A nanobody at a loop and strand of Replication protein A3

A binder that covers charged side chains and exposed backbone must make up for the water it displaces. Replication protein A3 from Araneoidea spiders posed this problem at a site where an acidic loop lay beside a strand of charged and aliphatic residues, with an arginine on a nearby helix. The structures and binding effects described here, however reasonable, were computed and never measured.

The target, possibly a single domain: MDEPIYKRVASSSLSQHVGKPVTLLGEFDQLEPSGRMFTLKTSLNSTVTVQLQDPVQDMLEGIVEVQGILSNSNTLQCEKIVNYPARLSDKFDLSLYNEVLTLAERLPSHFVTGL

The starting nanobody: QVQLQESGGGLVMTGGSLRLSCAVSGRTDIINSMAWFRQAPGKEREFVSGMYWNSGRTYSADSVKDRFTISRDKTKNTVYLQMNSLKPEDTAVYYCAATFAYYPGRYPTASDIDYWGQGTQVTVSS

In silico complex, binder last:
């Protein structure tokens, strides 16, 4: 049985992955009072809505990674959450992360991993 | 890395109580969730009870939620499973488990677990 691949996607490339399983990383912004939706700042200029069927049950802050199905270019149906520890969140360069992913997409078949 | 060491298993009479402990060491700041699983002979490991690491909120399988309570002592980096009103069907090897993530809307499965303890045997006699 093959598990789906949740490809890491740059903030700038979301529209190209609608309907697909993705991994997004961003800075936690705010949580809706119901607990069933929160926002991530995936870049300085982009915010993604993360939707859940059940309320978030843990505290979220700093850099958060989510996996799920991208239902449109700025909304993800969340299946998995990783909250990074504060020590790593304080040092994380989200801009560089997105630049690296953008470069990997522009030079896909020539890297060792072939993404 | 994360290391997990269970203790506190043993033989107990039906209706009795037992408290399991799981000592947690290593890179504990990467843990997003802790859980207890159990495996009865001839069965798959099944989720018992879990805790979201940062909030401390807990959740349990329906079959045990009135009888088993997961908790922790932050000062000792130890997670507990208090098991009350034990029944023969609770007989199993109990495993402490840790994950770097949590999965909204469902109990974790064994394939979701990043680190396992060695297990401790619990036997409930009639």
């Amino acid at each position: 049985m093959d598990e789906p691949i949740y490809k890491r996607v740059a903030s700038s490339s979301l529209s190209q992955h609608v309907g697909k399983p993705v991994t997004l990383l961003g800075e936690f912004d705010q949580l809706e009072p119901s607990g069933r939706m929160f926002t991530l700042k995936t870049s300085l200029n982009s915010t993604v809505t993360v939707q859940l069927q059940d309320p978030v049950q843990d505290m979220l802050e700093g850099i958060v990674e989510v996996q799920g199905i991208l239902s449109n270019s700025n909304t993800l149906q969340c299946e998995k959450i990783v909250n990074y520890p504060a020590r790593l969140s304080d040092k994380f360069d989200l801009s560089l992360y997105n630049e690296v992913l953008t470069l990997a997409e522009r030079l896909p078949s020539h890297f060792v991993t072939g993404l | 890395q994360v290391q997990l060491q269970e203790s506190g298993g043993g033989l107990v009479m039906t209706g009795g109580s037992l408290r399991l402990s799981c000592a947690v060491s290593g890179r504990t700041d990467i843990i997003n969730s802790m859980a207890w699983f159990r495996q009865a002979p001839g069965k798959e490991r099944e989720f018992v009870s879990g805790m979201y690491w940062n909030s401390g909120r807990t959740y349990s399988a329906d079959s045990v939620k009135d009888r088993f309570t997961i908790s922790r002592d932050k000062t000792k980096n130890t997670v507990y499973l208090q098991m009350n009103s034990l029944k023969p069907e609770d007989t199993a090897v109990y495993y402490c488990a840790a994950t770097f993530a949590y999965y909204p809307g469902r109990y974790p499965t064994a394939s979701d677990i990043d680190y396992w303890g060695q297990g401790t045997q619990v036997t409930v006699s009639s």

Numbering ran sequentially along each chain, without an antibody scheme. The binder's CDR1 lay by target N83, P85 and R87, its CDR2 against target Q57 and D58, and its CDR3 along target K80 and I81. Each mutant was made from and compared with the parent, the best design so far, and its replacements were kept only if it ranked better.

The first mutant combined D29N and Y103Q. Binder D29 had touched target P85 and formed a salt bridge with R87, while binder Y103 lay against target K80. The mutant ranked far worse and could not be placed reliably. Neutralizing the aspartate may have removed an anchor, although losing the aromatic ring could also have mattered.

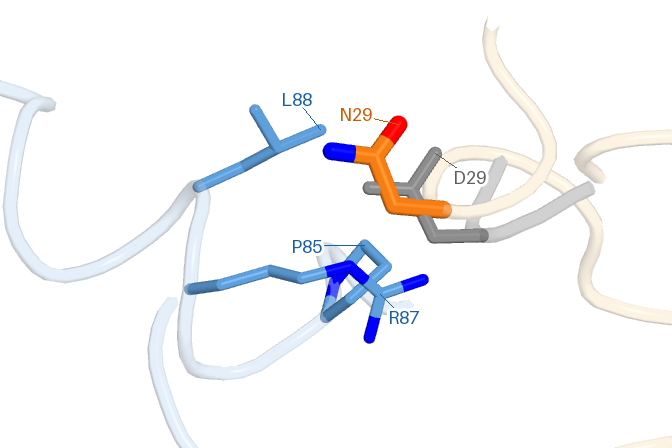
D29N beside target P85, R87 and L88, with the old side chain gray, the new one orange and the target residues blue. Each close-up shows one of several predicted models, with close polar atoms joined by dashes; the discussion ignores those that don't recur across predictions.

Y52R and N54G altered CDR2, where Y52 had rested on target Q57 and D58, and the N54 backbone had hydrogen-bonded to that aspartate. Predicted affinity was much lower, and the binding geometry was uncertain. Removing a ring and adding a flexible glycine perhaps unsettled the loop.

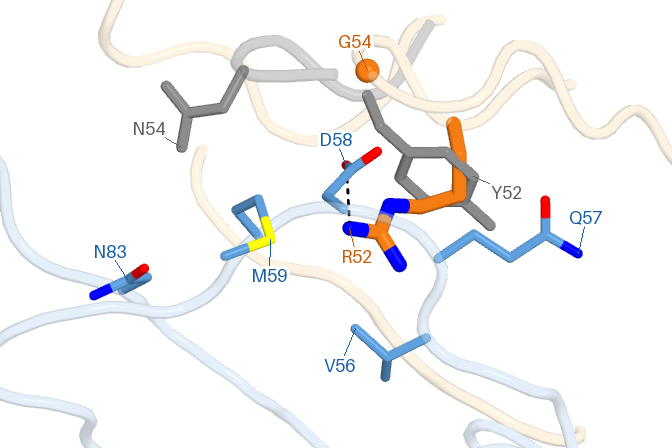
Y52R and N54G near target Q57, D58 and M59.

I30G and Y102Q replaced an isoleucine that grazed target P85 and a tyrosine that touched target D58 and I81. This mutant came out ahead in the prediction and became the parent. Binder Q102 kept the main-chain hydrogen bond with target I81 and added bonds to the backbone of target Q57 and D58. An amide plausibly suited these exposed peptide groups, though its effect was not separated from the glycine's.

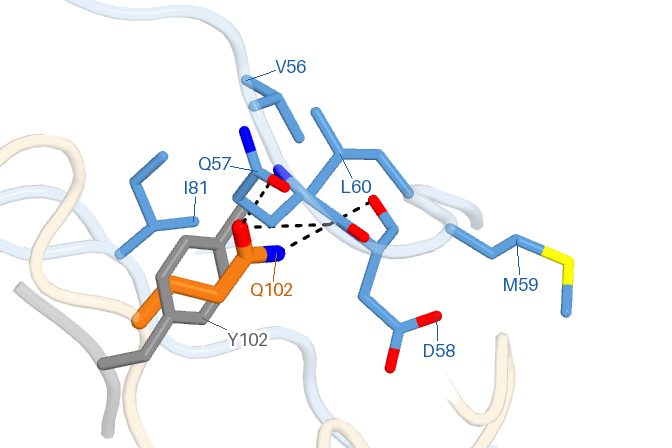
Y102Q among target Q57, D58 and I81.

G30I and Q102I exchanged that glycine, near target P85, and the loop-bonded glutamine for isoleucines. The ranking hardly moved. Binder I102 lost the bonds to the loop but kept the backbone pairing with target I81, while binder N32 and S55 gained hydrogen bonds that may have compensated.

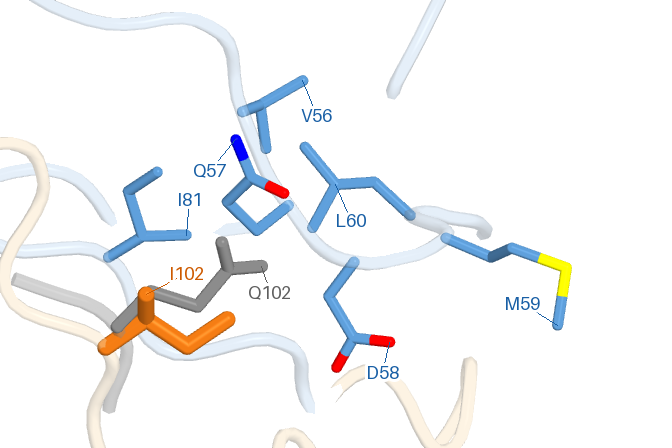
Q102I among target Q57, D58 and I81.

In the R57S and F100E mutant, the old arginine had hydrogen-bonded to target Q57 and the phenylalanine had skimmed target I81, V82 and N83. Predicted affinity was about the same. The serine made no lasting contact and the glutamate stayed marginal, suggesting that neither original side chain contributed much.

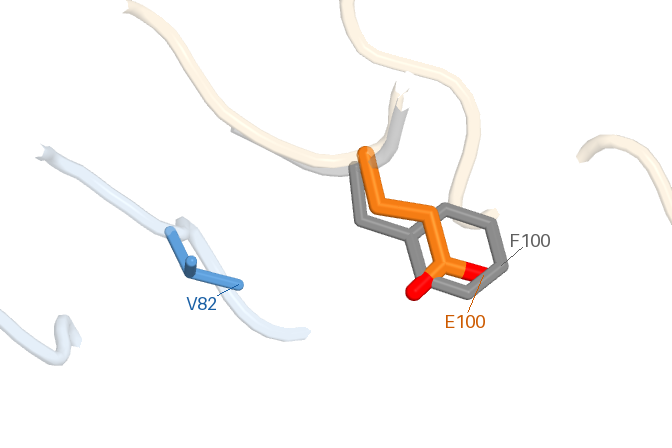
F100E beside target V82.

R57G removed the same arginine, this time with G105S at a glycine that had brushed target D54. The mutant came out level with the parent in the prediction. Binder S105 met target Q53 and binder P104 reached target E79, while the bond from the arginine again appeared dispensable.

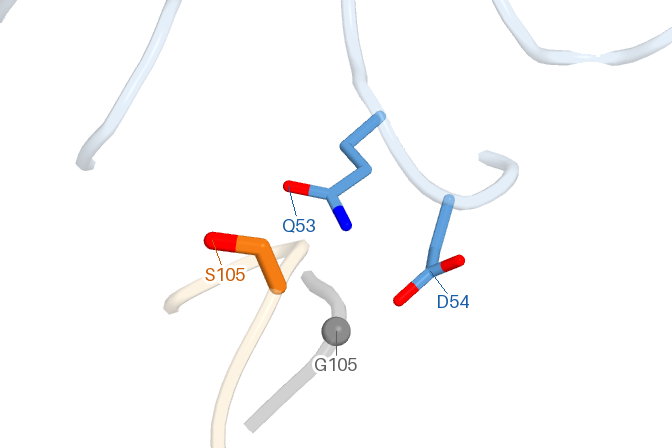
G105S near target Q53 and D54.

R27W and G30I changed CDR1, where R27 had pressed against the like-charged target R87 and G30 had scarcely reached target P85. The modelled interaction was essentially unchanged. The isoleucine settled on the proline, but the tryptophan only grazed the target arginine. Any relief of repulsion may have been offset by lost packing.

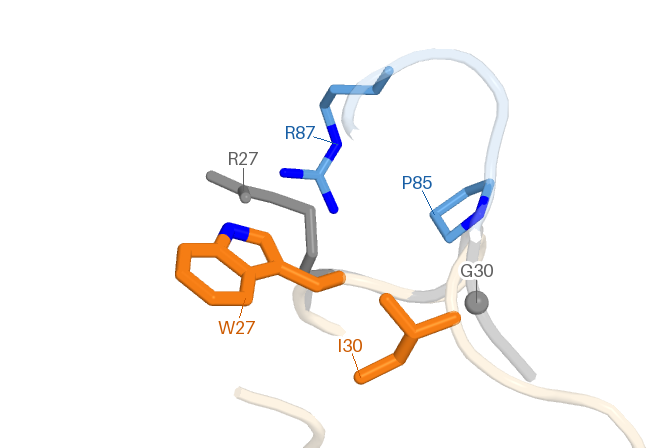
R27W and G30I beside target P85 and R87.

F100W and P104A enlarged the peripheral phenylalanine and replaced a proline that had lain on target L52 and D54. The mutant came out far behind in the prediction. The tryptophan spread over target V82, Y84, P85 and L88, and the alanine made a backbone bond with target E79, but binder N54 and S55 lost their backbone bonds to target D58. Added bulk or a looser CDR3 may have shifted the binder at the expense of CDR2.

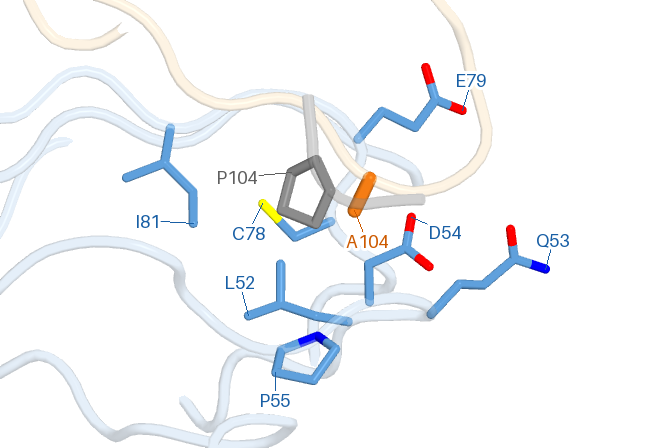
P104A among target L52, D54 and E79.

R27Y and Y103K replaced residues lying against target R87 and K80, respectively. The modelled interaction became much weaker. Both contacts persisted, while binder R57 lost its bond to target Q57 and binder Q102 its packing on target D58. Those losses had been tolerated before, so repulsion between the lysines was a likelier, though unproven, cause.

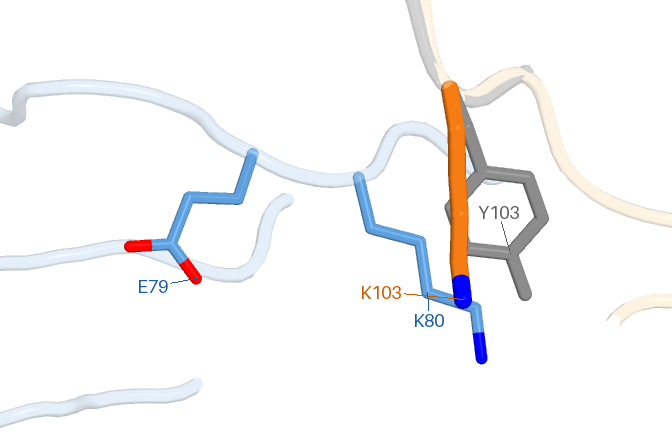
Y103K beside target E79 and K80.

F100M and Y103R changed the phenylalanine at the rim and, again, the tyrosine on target K80. This mutant ranked about even with the parent. Binder R103 sat close to the lysine's charge but made a backbone bond to target Q57, and binder N54 and Q102 gained packing. These additions may have balanced the repulsion, so a positive charge here was not always costly.

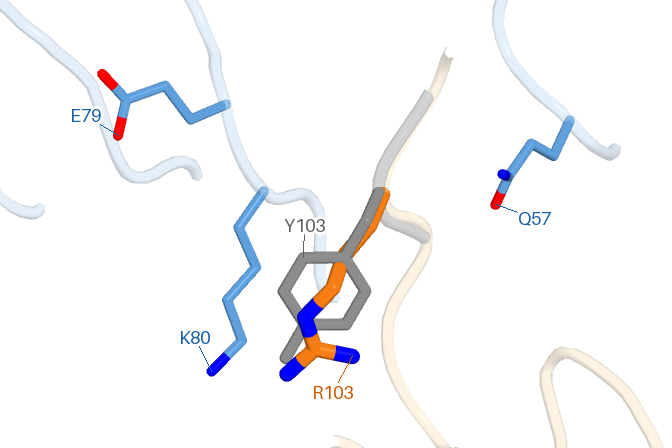
Y103R with target Q57, E79 and K80.

W53N and N54R altered two neighbours of target D58, which the tryptophan had touched lightly and the asparagine had hydrogen-bonded. Predicted affinity changed little. Binder R54 kept the backbone bond, formed a salt bridge with target E61 and bonded to target N83 and Y84. The cost of desolvating and ordering an arginine, or of losing the tryptophan, may have cancelled these gains.

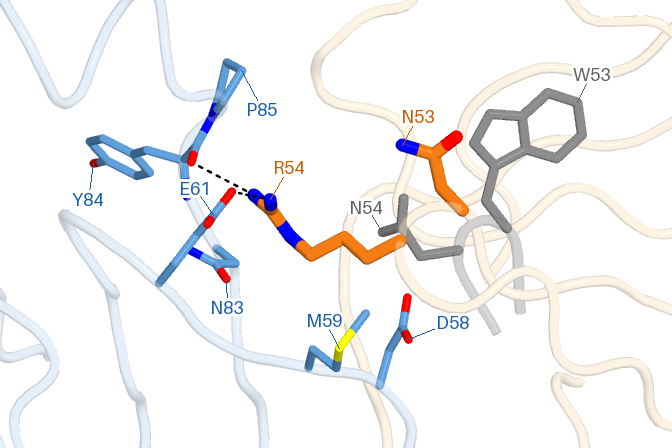
N54R and W53N near target D58, E61, N83 and Y84.

D29S and A101V replaced the salt-bridge partner of target R87 and an alanine resting on target K80. The mutant ranked far worse, with no dependable model of the complex. Losing the carboxylate would fit the D29N result, but a branched valine might also have crowded the strand.

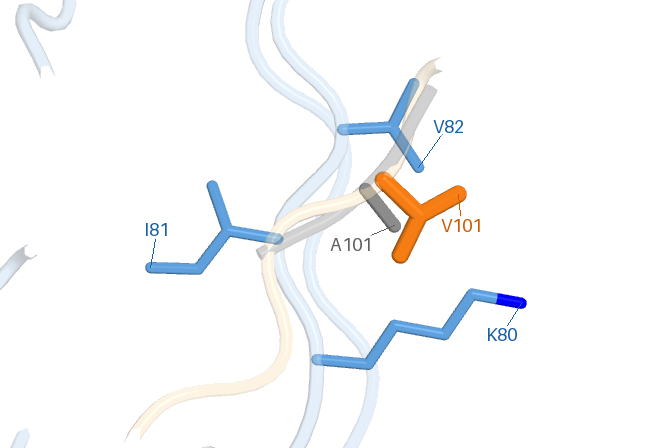
A101V beside target K80, I81 and V82.

Q102Y and T109I replaced the glutamine bonded to the backbone of target Q57 and D58, and a threonine with no stable contact. Predicted affinity was higher, and this mutant became the parent. Binder Y102 bonded to the backbone of target P55 and lay against target Q57 and I81, a different seating from the one it had at the start. Binder I109 remained off the interface, so any contribution from it was probably indirect, perhaps through the shape of CDR3.

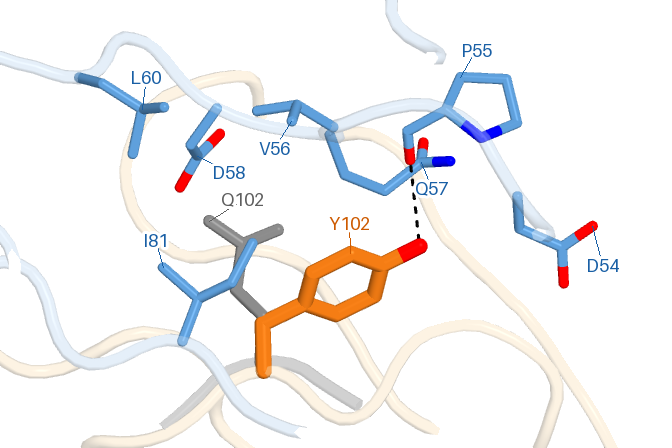
Q102Y among target P55, Q57 and I81.

Y52D and R106Y changed a tyrosine resting on target Q57 and an arginine in glancing contact with target D54. The mutant fell far behind in the prediction, and no trustworthy placement emerged. Both replacements made the binder more negative near an acidic loop, which may have compounded the loss of the CDR2 ring.

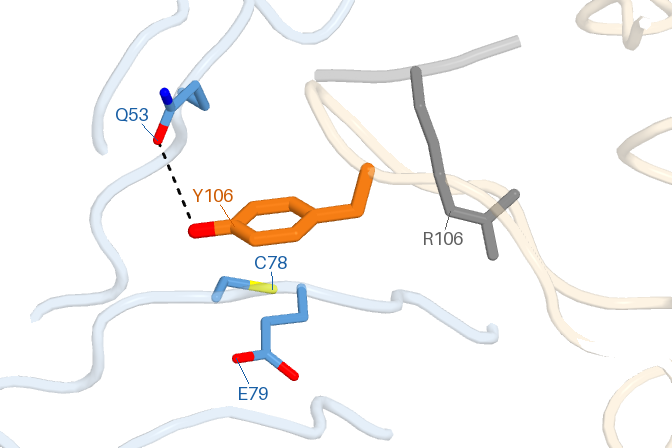
R106Y near target Q53, C78 and E79.

R27V and P104A removed the arginine beside target R87 and the proline now lying on target L52 and E79. The modelled interaction weakened greatly. The alanine again bonded to the target E79 backbone, but it no longer rested on target L52, and binder Y102 lost its bond to target P85. Since the arginine had been replaceable before, the loss of proline's rigidity was the likelier cause.

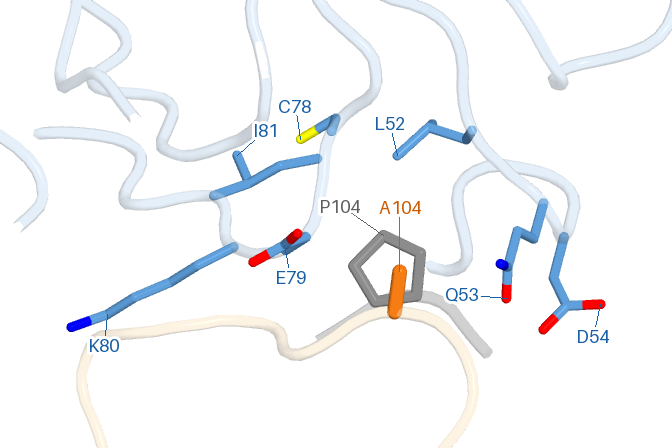
P104A among target L52, E79 and K80.

Y52L and Y103W replaced the tyrosines on target Q57 and K80. Predicted affinity dropped sharply. Both new side chains kept those partners, but binder Y102 lost its bond to target P85's counterpart in the acidic loop, P55, along with its packing on target Q57. A change of shape at either position may have unseated it.

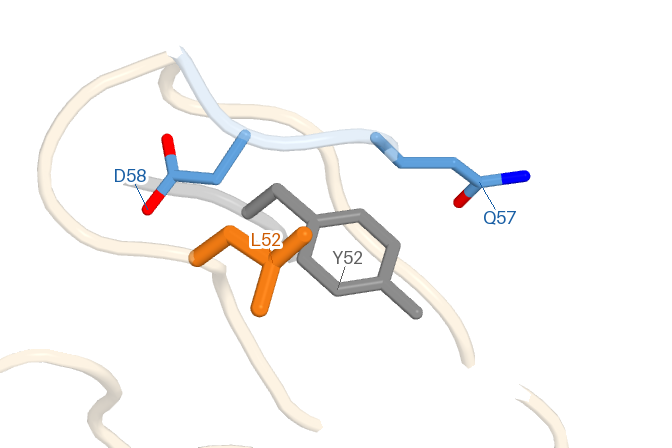
Y52L beside target Q57 and D58.

The best design was the Q102Y and T109I mutant, which ranked far better than the starting nanobody and had a confidently predicted interface. With the tyrosine restored, it differed from the start only by I30G and T109I. Neither position made substantial contact, so their own interactions did not explain the gain.

Its sequence: QVQLQESGGGLVMTGGSLRLSCAVSGRTDGINSMAWFRQAPGKEREFVSGMYWNSGRTYSADSVKDRFTISRDKTKNTVYLQMNSLKPEDTAVYYCAATFAYYPGRYPIASDIDYWGQGTQVTVSS

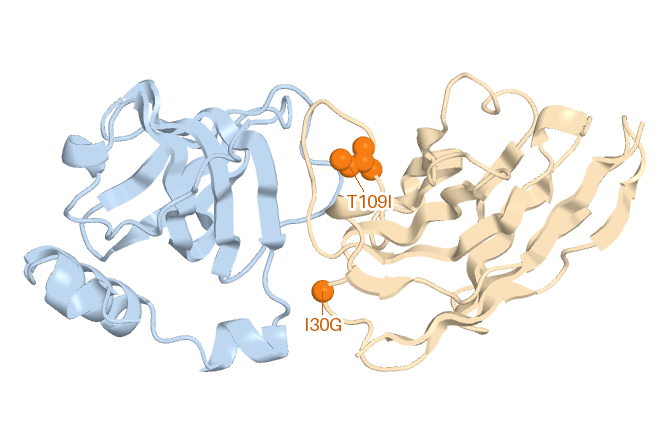
The final complex, with the target pale blue, the binder pale orange and side chains that differ from the start as orange spheres.

The predictions favored a binder that held both the loop and the strand. Binder Y102 bridged them, pairing with the backbone of target I81, although glutamine and isoleucine also served there. The backbone of binder N54 and S55 held target D58. Around this core, the preferred set was an acid at binder position 29 for target R87, tyrosine at 52 for target Q57, alanine at 101 and tyrosine or arginine at 103 for target K80, and proline at 104 for target L52. Because replacements came in pairs, these preferences remained inferences. Binder positions 27, 30, 57 and 100 tolerated some variation. The predictions disfavored mutants that removed the acid, the CDR2 tyrosine or the proline, and extra contacts alone did not ensure a better rank.